User: The target, a DUF2147 domain-containing protein from Dyadobacter, offers a binder an awkward surface: a greasy patch of leucine, valine, methionine and tryptophan, with charged aspartate, lysine and arginine around it. A binder has to bury nonpolar side chains without leaving charges unpaired. The starting binder is a nanobody, and each chain is numbered sequentially from its first residue.
Target sequence: MSFMSAESQIIVADKIVGEWINEEKDTRIEIYKSGEEYFGRLLWAEDLFEADGKTSRKDIHNSNEKLRGRNLLHVNLLNNFVFSEDIWDNGKMYDPKSGKTYSCLIKLRKEKMEVRSYVGIPLLGRSTYWDRVP
Starting nanobody: QVQLQESGGGLVQPGGSLRLSCAASGRISSSYIMSWFRQAPGKEREFVAVANWDTGETFYADSVQGRFTVSRDDAKNTVYLQMNSLKPEDTAVYYCAIGLFRGWAPIGMYWGQGTQVTVSA

Here is the predicted structure of the unmutated complex.
Amino acid sequence: MSFMSAESQIIVADKIVGEWINEEKDTRIEIYKSGEEYFGRLLWAEDLFEADGKTSRKDIHNSNEKLRGRNLLHVNLLNNFVFSEDIWDNGKMYDPKSGKTYSCLIKLRKEKMEVRSYVGIPLLGRSTYWDRVP
Amino acid sequence: QVQLQESGGGLVQPGGSLRLSCAASGRISSSYIMSWFRQAPGKEREFVAVANWDTGETFYADSVQGRFTVSRDDAKNTVYLQMNSLKPEDTAVYYCAIGLFRGWAPIGMYWGQGTQVTVSA
């Protein structure tokens, strides 16, 4: 039997849920599902905390002044991805260093998560690769 | 800042060839995306070709696949579009663009001024 059911596609879609670390080993995120959409929140980054090691740095570059006081810890970096076929698409990536948001898609490559941020069309983008954290 | 200047456009007969150049001024990292777009009169700017120099991957619009080739000369800070077997439908202003990234975040997209290509008998 070679046909895939809708339930099998949902099982594949949920495979990105969990904790991931980038190849540079300086950022750790948690992918989670909310409704039918997928999100990624910041769990740790090399420069996430103030010198005391406990106080999260703030989202000071956010274009919305009302959000600049929020902690970067647990801020959503990946937003509103919808799984279709073999791609998590329609998503956005928020970059706290610039305060800007970019179009983004996700693919699962064997055991690595490919996160591709782009301008306009996906071909005008760059992929980063993330390893699952056990 | 990166500034781009295209050159090599002109008038050519159907079946002919042209090589477009895109010279970049300023420092660019080896980790960038170069692309070519074109815009015919009264039409939207459309994708032609892309090269991801980070991975070496290239991709071409179906309408130019097999006829156009991208390349670069790092010593001259220049990228090229070789256009062969040109057709009247290729008539357009051709633009090069370079995308720079910091990790997963795009940090800039720079466009040239464009160069006219006219394919006519």
How firm is the evidence we are discussing?

Reply: All of it is computed: the structures and the binding outcomes are predictions, and none has been measured. Each design is compared with the best design so far, and its substitutions are kept only if it beats that design.

User: Start with Trp104Lys. Trp104 is in the nanobody's CDR3. It packs on the target's Leu77, Leu78, Met93, Val115, Thr128 and Trp130, and its backbone hydrogen-bonds to Ser117. What does lysine do there?

Reply: Predicted affinity decreases sharply, so Trp104 stays. The model cannot place the lysine version with confidence, so there are no new contacts to read. The likely reason is that a charged, flexible chain is a poor substitute for a broad aromatic one in a nonpolar pocket.

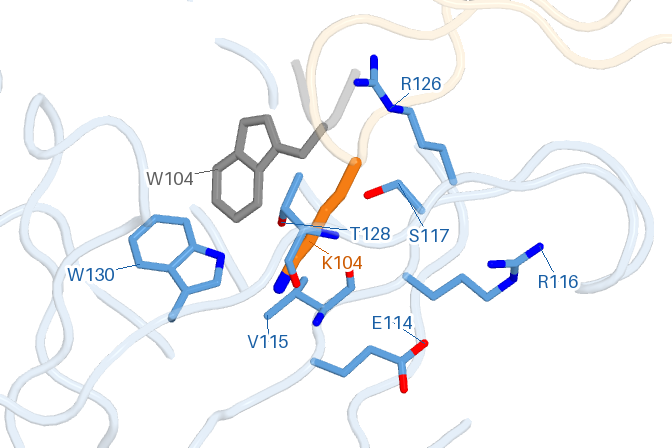
Trp104Lys laid onto the earlier design's pose, near the target's Val115, Ser117, Thr128 and Trp130, with the old side chain in gray, the new one in orange and target residues in blue. The close-ups each come from a single predicted structure, whose polar contacts are dashed; the text counts only contacts that most of the models share.

User: Next, Phe101Tyr with Ala105Pro, both in CDR3. Phe101 packs on the target's Gly125 and Arg126, and Ala105 on its Asp95. Does the pair help?

Reply: No, the calculation strongly disfavors it, and the starting design remains the best. Again the binding pose is uncertain. Tyrosine adds a polar hydroxyl and proline restricts the backbone. Either could be to blame, and this design cannot separate them.

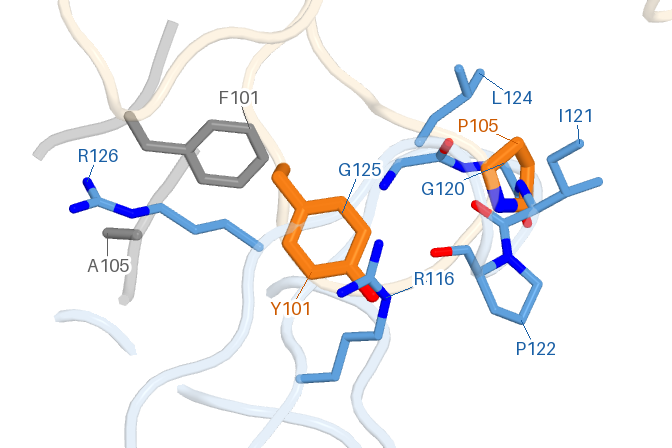
Phe101Tyr and Ala105Pro laid onto the earlier design's pose, near the target's Val119, Leu124, Gly125 and Arg126.

User: What about Phe101Gln alone? It replaces the same ring over Gly125 and Arg126 with a polar chain.

Reply: This design scores far below the best design so far, and Phe101 is kept. The model settles on no reliable placement for glutamine. Since this is the only change, the loss belongs to it, probably because glutamine lacks the nonpolar aromatic surface of phenylalanine.

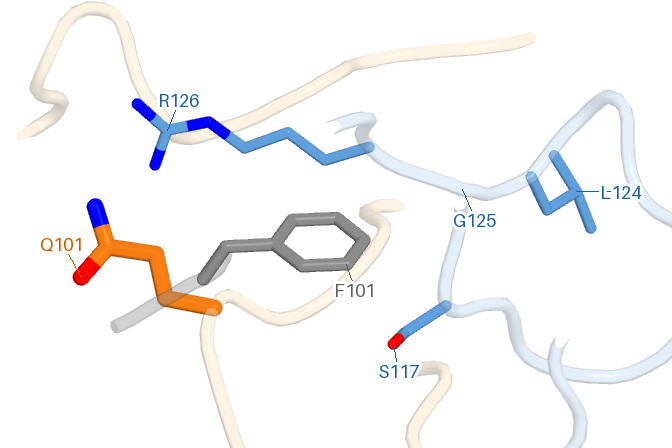
Phe101Gln laid onto the earlier design's pose, near the target's Ser117, Leu124, Gly125 and Arg126.

User: Now Phe101Tyr is paired with Pro106His. Pro106, also in CDR3, packs on the target's Tyr102, Ser117 and Val119, and its backbone hydrogen-bonds to Tyr102. Can histidine take over?

Reply: The modelled interaction gets much weaker, and neither substitution is carried forward. With no trustworthy pose, the contacts cannot say why. Histidine is more polar than proline, which may suit this spot less, but the tyrosine could equally be responsible.

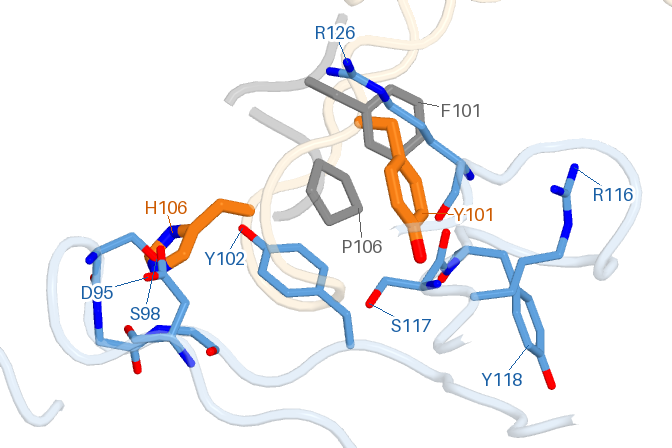
Phe101Tyr and Pro106His laid onto the earlier design's pose, near the target's Asp95, Tyr102, Ser117 and Arg126.

User: The next design combines Ser35Gly and Ala105Gln. Ser35, in CDR1, only grazes the target's Leu124, while Ala105 packs on Asp95. Is there room for a longer side chain at 105?

Reply: Apparently not in this combination: predicted affinity drops by a large margin, and both original residues stay. The pose is too uncertain to give contacts. Glutamine's extra bulk may crowd the spot near Asp95, though the glycine was introduced alongside it and may contribute.

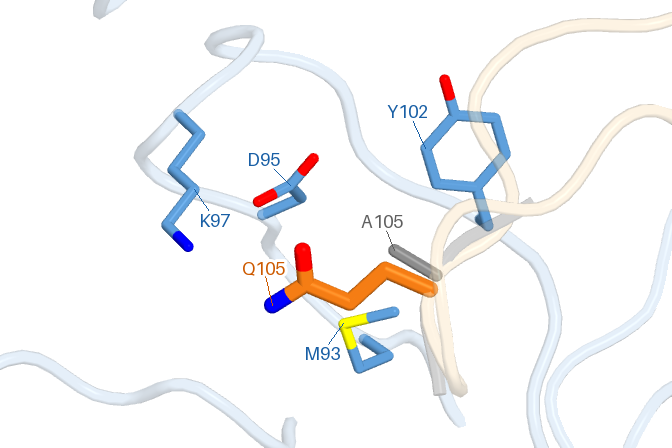
Ala105Gln near the target's Met93, Asp95, Lys97 and Tyr102.

User: Consider Asn52Asp with Pro106Ala. Asn52, in CDR2, lightly touches the target's Gly125. Pro106 has the contacts already described. Would a new negative charge near Arg126 pay off?

Reply: The design scores below the best so far, so it is dropped, though its pose is readable. Asp52 does form a salt bridge with Arg126, and Ala106 keeps a backbone hydrogen bond to Tyr102 and adds one to Ser117. However, Ala106 no longer packs on Val119, and Trp104 loses its packing on Leu77 and Leu78. The weaker nonpolar packing plausibly outweighs the added charge pair, but which substitution causes it is unclear.

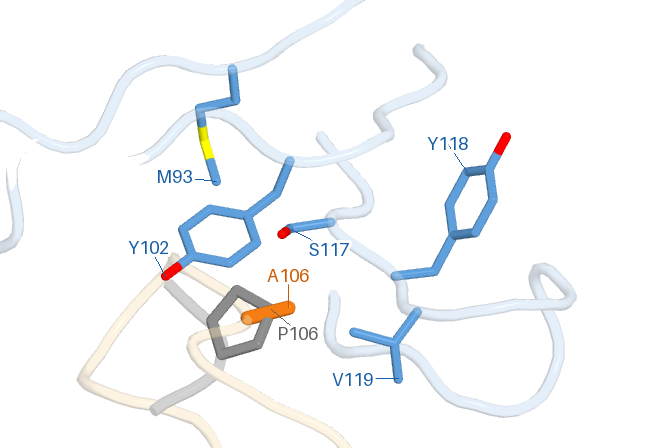
Pro106Ala near the target's Tyr102, Ser117, Tyr118 and Val119.

User: Gly99Val is a single change in CDR3. Gly99 makes no steady contact with the target. Can a residue like that matter?

Reply: It can: predicted affinity increases by a large margin, and Gly99Val is carried forward. Val99 only brushes the target's Leu124, and Met109 stops packing on that same leucine. Nonpolar bulk near a leucine is reasonable chemistry, but these contacts do not explain so large a gain.

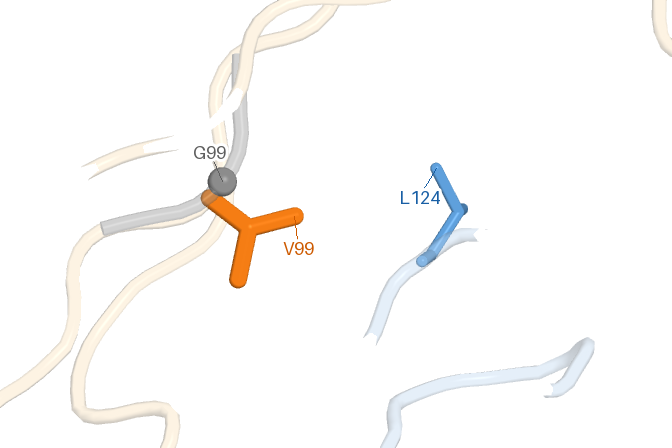
Gly99Val near the target's Leu124.

User: On that Val99 background come Ser35Pro, Asp54Glu and Pro106Lys. Ser35 grazes Leu124. Asp54, in CDR2, now touches Arg126 only lightly. Pro106 packs on Tyr102 and Val119 and keeps its backbone hydrogen bond to Tyr102. How does the trio do?

Reply: It is strongly disfavored by the calculation, and none of the three is kept. The pose is unreliable. Lysine puts a charge where proline packed against nonpolar surface, a plausible cost, but with three substitutions at once the blame cannot be assigned.

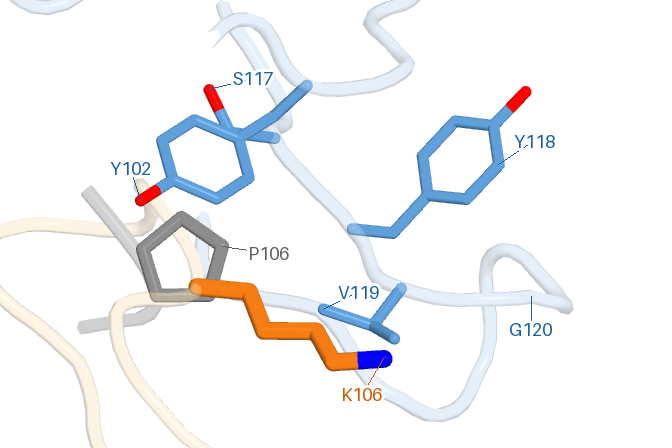
Pro106Lys laid onto the earlier design's pose, near the target's Tyr102, Ser117, Tyr118 and Val119.

User: Then Phe59Asn, Pro106Thr and Ile107Val. Phe59, in CDR2, packs on the target's Leu123, Pro106 is as before, and Ile107 in CDR3 lightly touches Tyr102. What happens?

Reply: The modelled interaction becomes far weaker, and the Val99 design stays in front. No dependable contacts emerge. Asparagine is a polar replacement for a ring resting on leucine, so it is a reasonable suspect, but not an isolated one.

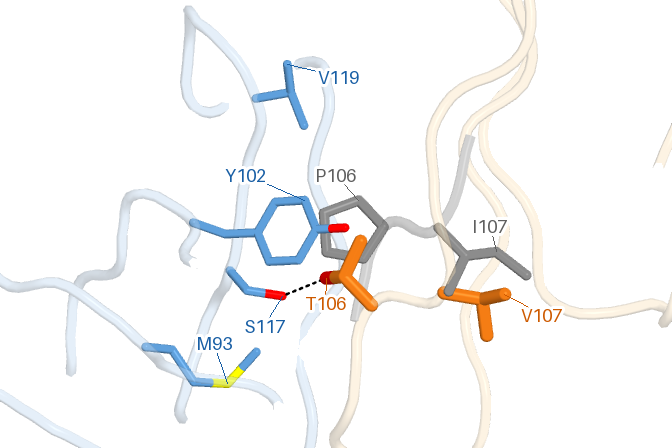
Pro106Thr and Ile107Val near the target's Met93, Tyr102, Ser117 and Val119.

User: Gly103Ser is another single change in CDR3. Gly103 lightly touches the target's Arg126 and Thr128. Does a small hydroxyl help?

Reply: This one scores below the best design so far, and Gly103 stays. Ser103 gains a backbone hydrogen bond to Arg126, and Pro106 now also packs on Tyr118. Those contacts look favorable, so they do not explain the loss.

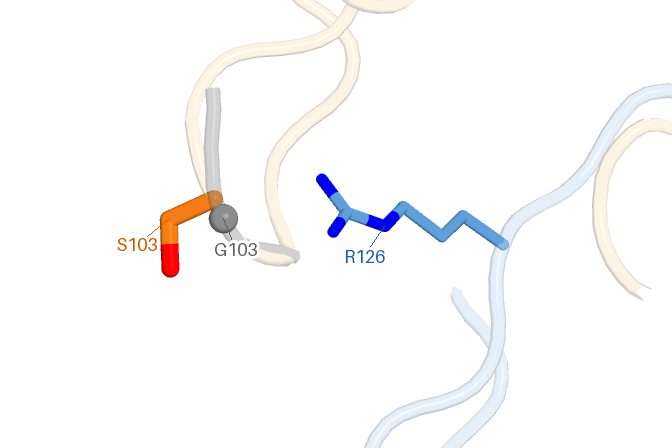
Gly103Ser near the target's Arg126.

User: Arg102Gln comes with Gly103Thr. In CDR3, Arg102 forms a salt bridge with the target's Asp95 and packs on Lys97, despite the like charge there. Gly103 is as before. Is the arginine's charge needed?

Reply: The prediction suggests so: affinity is computed to fall steeply, and both substitutions are rejected. Gln102 has no steady contact with the target, and Trp104 loses its packing on Val115 and Trp130 and its backbone hydrogen bond to Ser117. Neutral glutamine cannot form the salt bridge with Asp95, a likely part of the loss, though Thr103 may add to it.

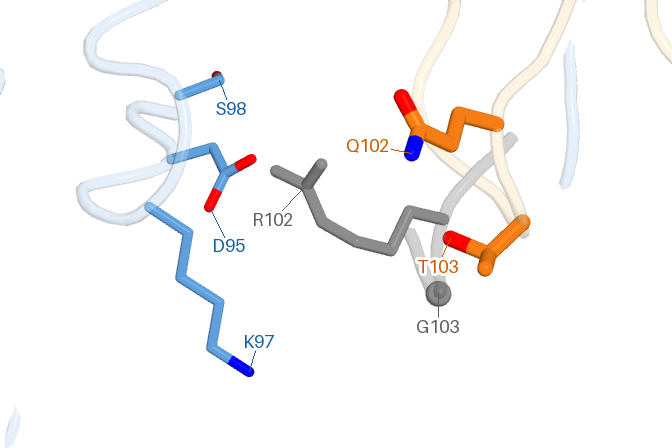
Arg102Gln and Gly103Thr near the target's Asp95, Lys97 and Ser98.

User: Now Val50Tyr alone. Val50, in CDR2, lightly touches the target's Leu123 and Leu124. Could a larger, hydrogen-bonding side chain reach more?

Reply: It reaches more, yet predicted affinity decreases sharply and Val50 stays. Tyr50 hydrogen-bonds to Arg116 and to the backbone of Gly125, and packs on Leu123. Meanwhile Ser31 loses its hydrogen bond to Arg126, and Phe47 its packing on Ile121. Tyrosine's size probably disturbs these neighbors.

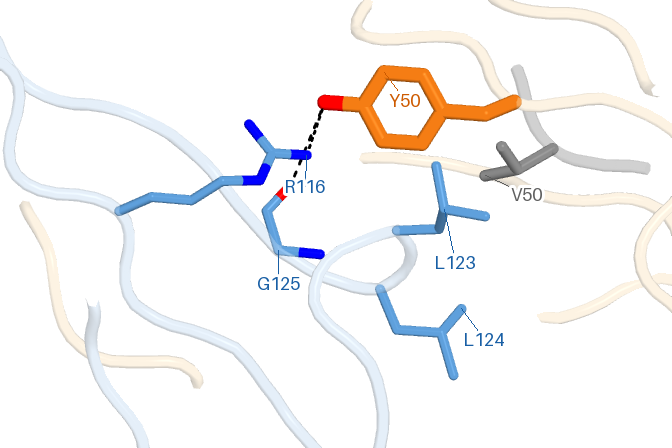
Val50Tyr near the target's Arg116, Leu123, Leu124 and Gly125.

User: Phe101Tyr and Ala105Pro return, this time with Met109Phe. Phe101 still packs on Gly125 and Arg126, Ala105 on Asp95, and Met109 in CDR3 on Val119. Does the new company change the result?

Reply: No, the trio scores far below the Val99 design, which remains the best. Once more the model finds no convincing pose. The tyrosine and proline fail together on both backgrounds, but their separate effects, and that of Phe109, stay unknown.

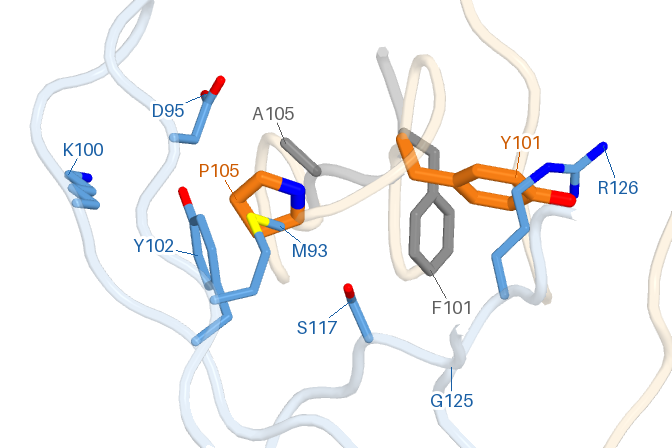
Phe101Tyr and Ala105Pro laid onto the earlier design's pose, near the target's Asp95, Tyr102, Gly125 and Arg126.

User: Tyr32Phe is combined with Asp54Glu. Tyr32, in CDR1, has no steady contact with the target, and Asp54 lightly touches Arg126. What does one more carbon on the acid do?

Reply: The pair is favored by the calculation, a plain gain, and both substitutions are carried forward. Glu54 packs on Arg126 and forms a salt bridge with it, while Phe32 still makes no steady contact. The longer acid probably meets the positive charge better, though Tyr32Phe is not ruled out as a contributor.

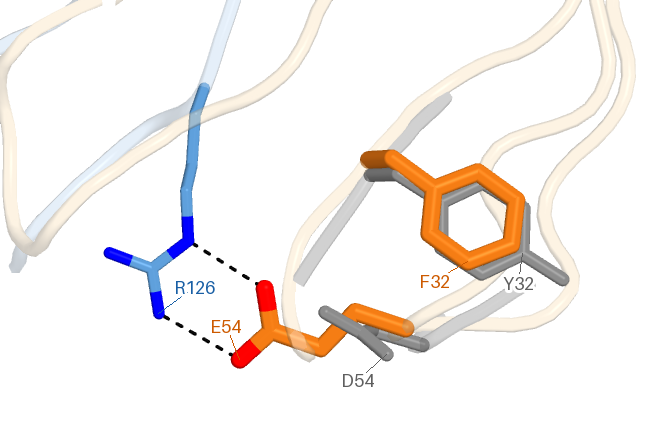
Asp54Glu and Tyr32Phe near the target's Arg126.

User: Building on that, the next design has Ile33Thr, Thr58Ile and Ile107Val. Ile33, in CDR1, packs on the target's Leu124. Thr58 in CDR2 and Ile107 have no steady contact. Is giving up isoleucine at 33 a mistake?

Reply: Not in this set: the design scores above the best so far, and all three substitutions are kept. Thr33 only skims Leu124 and Gly125, and Val107 lightly touches Tyr102. Nearby, Val50 now packs on Leu124, and Val99 on Val119 and Leu124. Pro106 loses its backbone hydrogen bond to Tyr102. The added nonpolar packing may account for the gain, but no single substitution earns the credit.

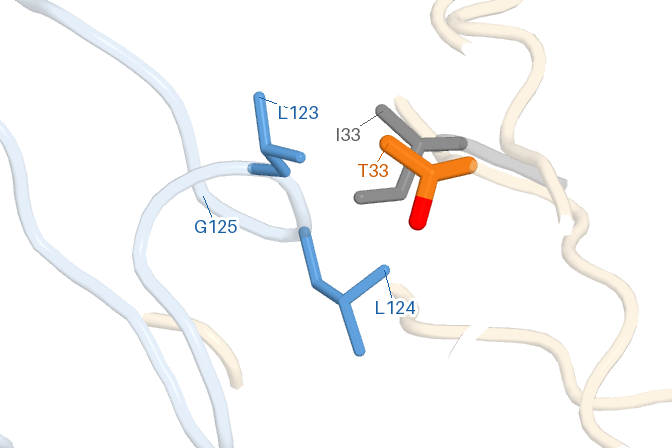
Ile33Thr near the target's Leu123, Leu124 and Gly125.

User: Val50Tyr is tried again on this new background, with Val107Thr. Val50 now packs on Leu124, and Val107 lightly touches Tyr102. Does tyrosine fit better here?

Reply: The calculation strongly disfavors this design too, and neither change is kept. Tyr50 makes the same bonds to Arg116 and the Gly125 backbone, and Glu57 adds a salt bridge with Arg116. Again Ser31 loses its bond to Arg126 and Phe47 its packing on Ile121, and Val99 no longer packs on Val119. Tyrosine's bulk is again the likely problem, although Thr107 came with it.

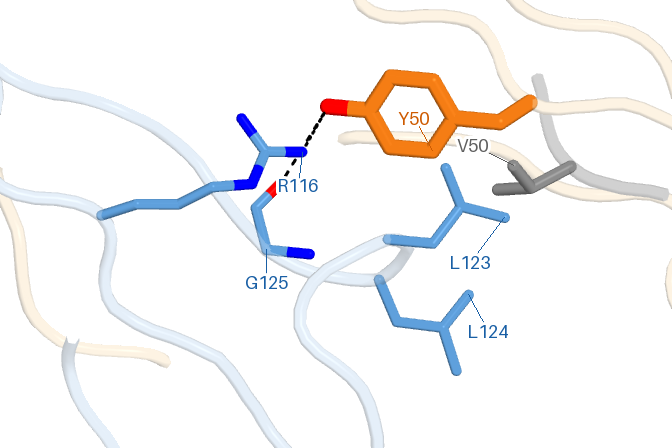
Val50Tyr near the target's Arg116, Leu123, Leu124 and Gly125.

User: Which design ends up best, and what has it accumulated?

Reply: The best is the one carrying Gly99Val, Tyr32Phe, Asp54Glu, Ile33Thr, Thr58Ile and Ile107Val. Its predicted affinity is far above that of the starting nanobody, and its modelled interface is confident.
Final nanobody: QVQLQESGGGLVQPGGSLRLSCAASGRISSSFTMSWFRQAPGKEREFVAVANWETGEIFYADSVQGRFTVSRDDAKNTVYLQMNSLKPEDTAVYYCAIVLFRGWAPVGMYWGQGTQVTVSA

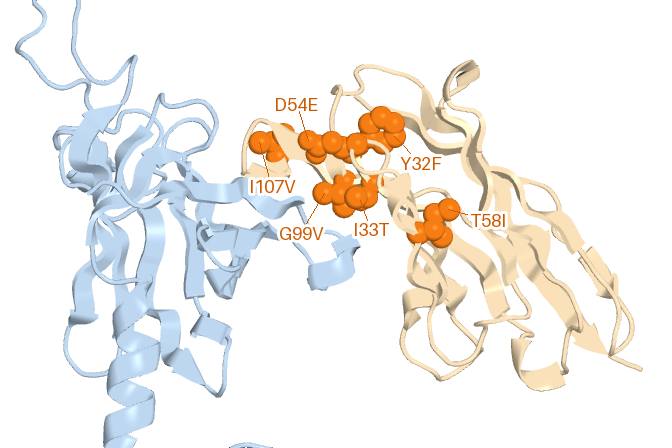
The whole final complex, with the target in pale blue, the nanobody in pale orange and the side chains that differ from the start as orange spheres.

User: So what does this target want from a binder?

Reply: The predictions favor a large aromatic at 104, buried among the target's Leu77, Leu78, Met93, Val115 and Trp130, where lysine fails. They favor phenylalanine at 101, over Gly125 and Arg126. Glutamine alone fails there, and tyrosine fails in every combination tried, though never tested alone.

Charges should be matched. Arg102 pairs with Asp95, and Glu54 pairs with Arg126. The glutamate's benefit is likely but not isolated, since it also appears in a failed combination.

Around Leu123, Leu124 and Val119, compact nonpolar side chains look best: valine at 99, and valine rather than tyrosine at 50. Phe59 also packs here, and its one polar replacement fails in company.

Keep glycine at 103, and be wary of replacing Ala105 or Pro106: every design that does so scores worse, though always with other changes present. Above all, avoid judging a substitution by its new contacts alone. Tyr50 and Ser103 both gain hydrogen bonds, and both are predicted to weaken binding.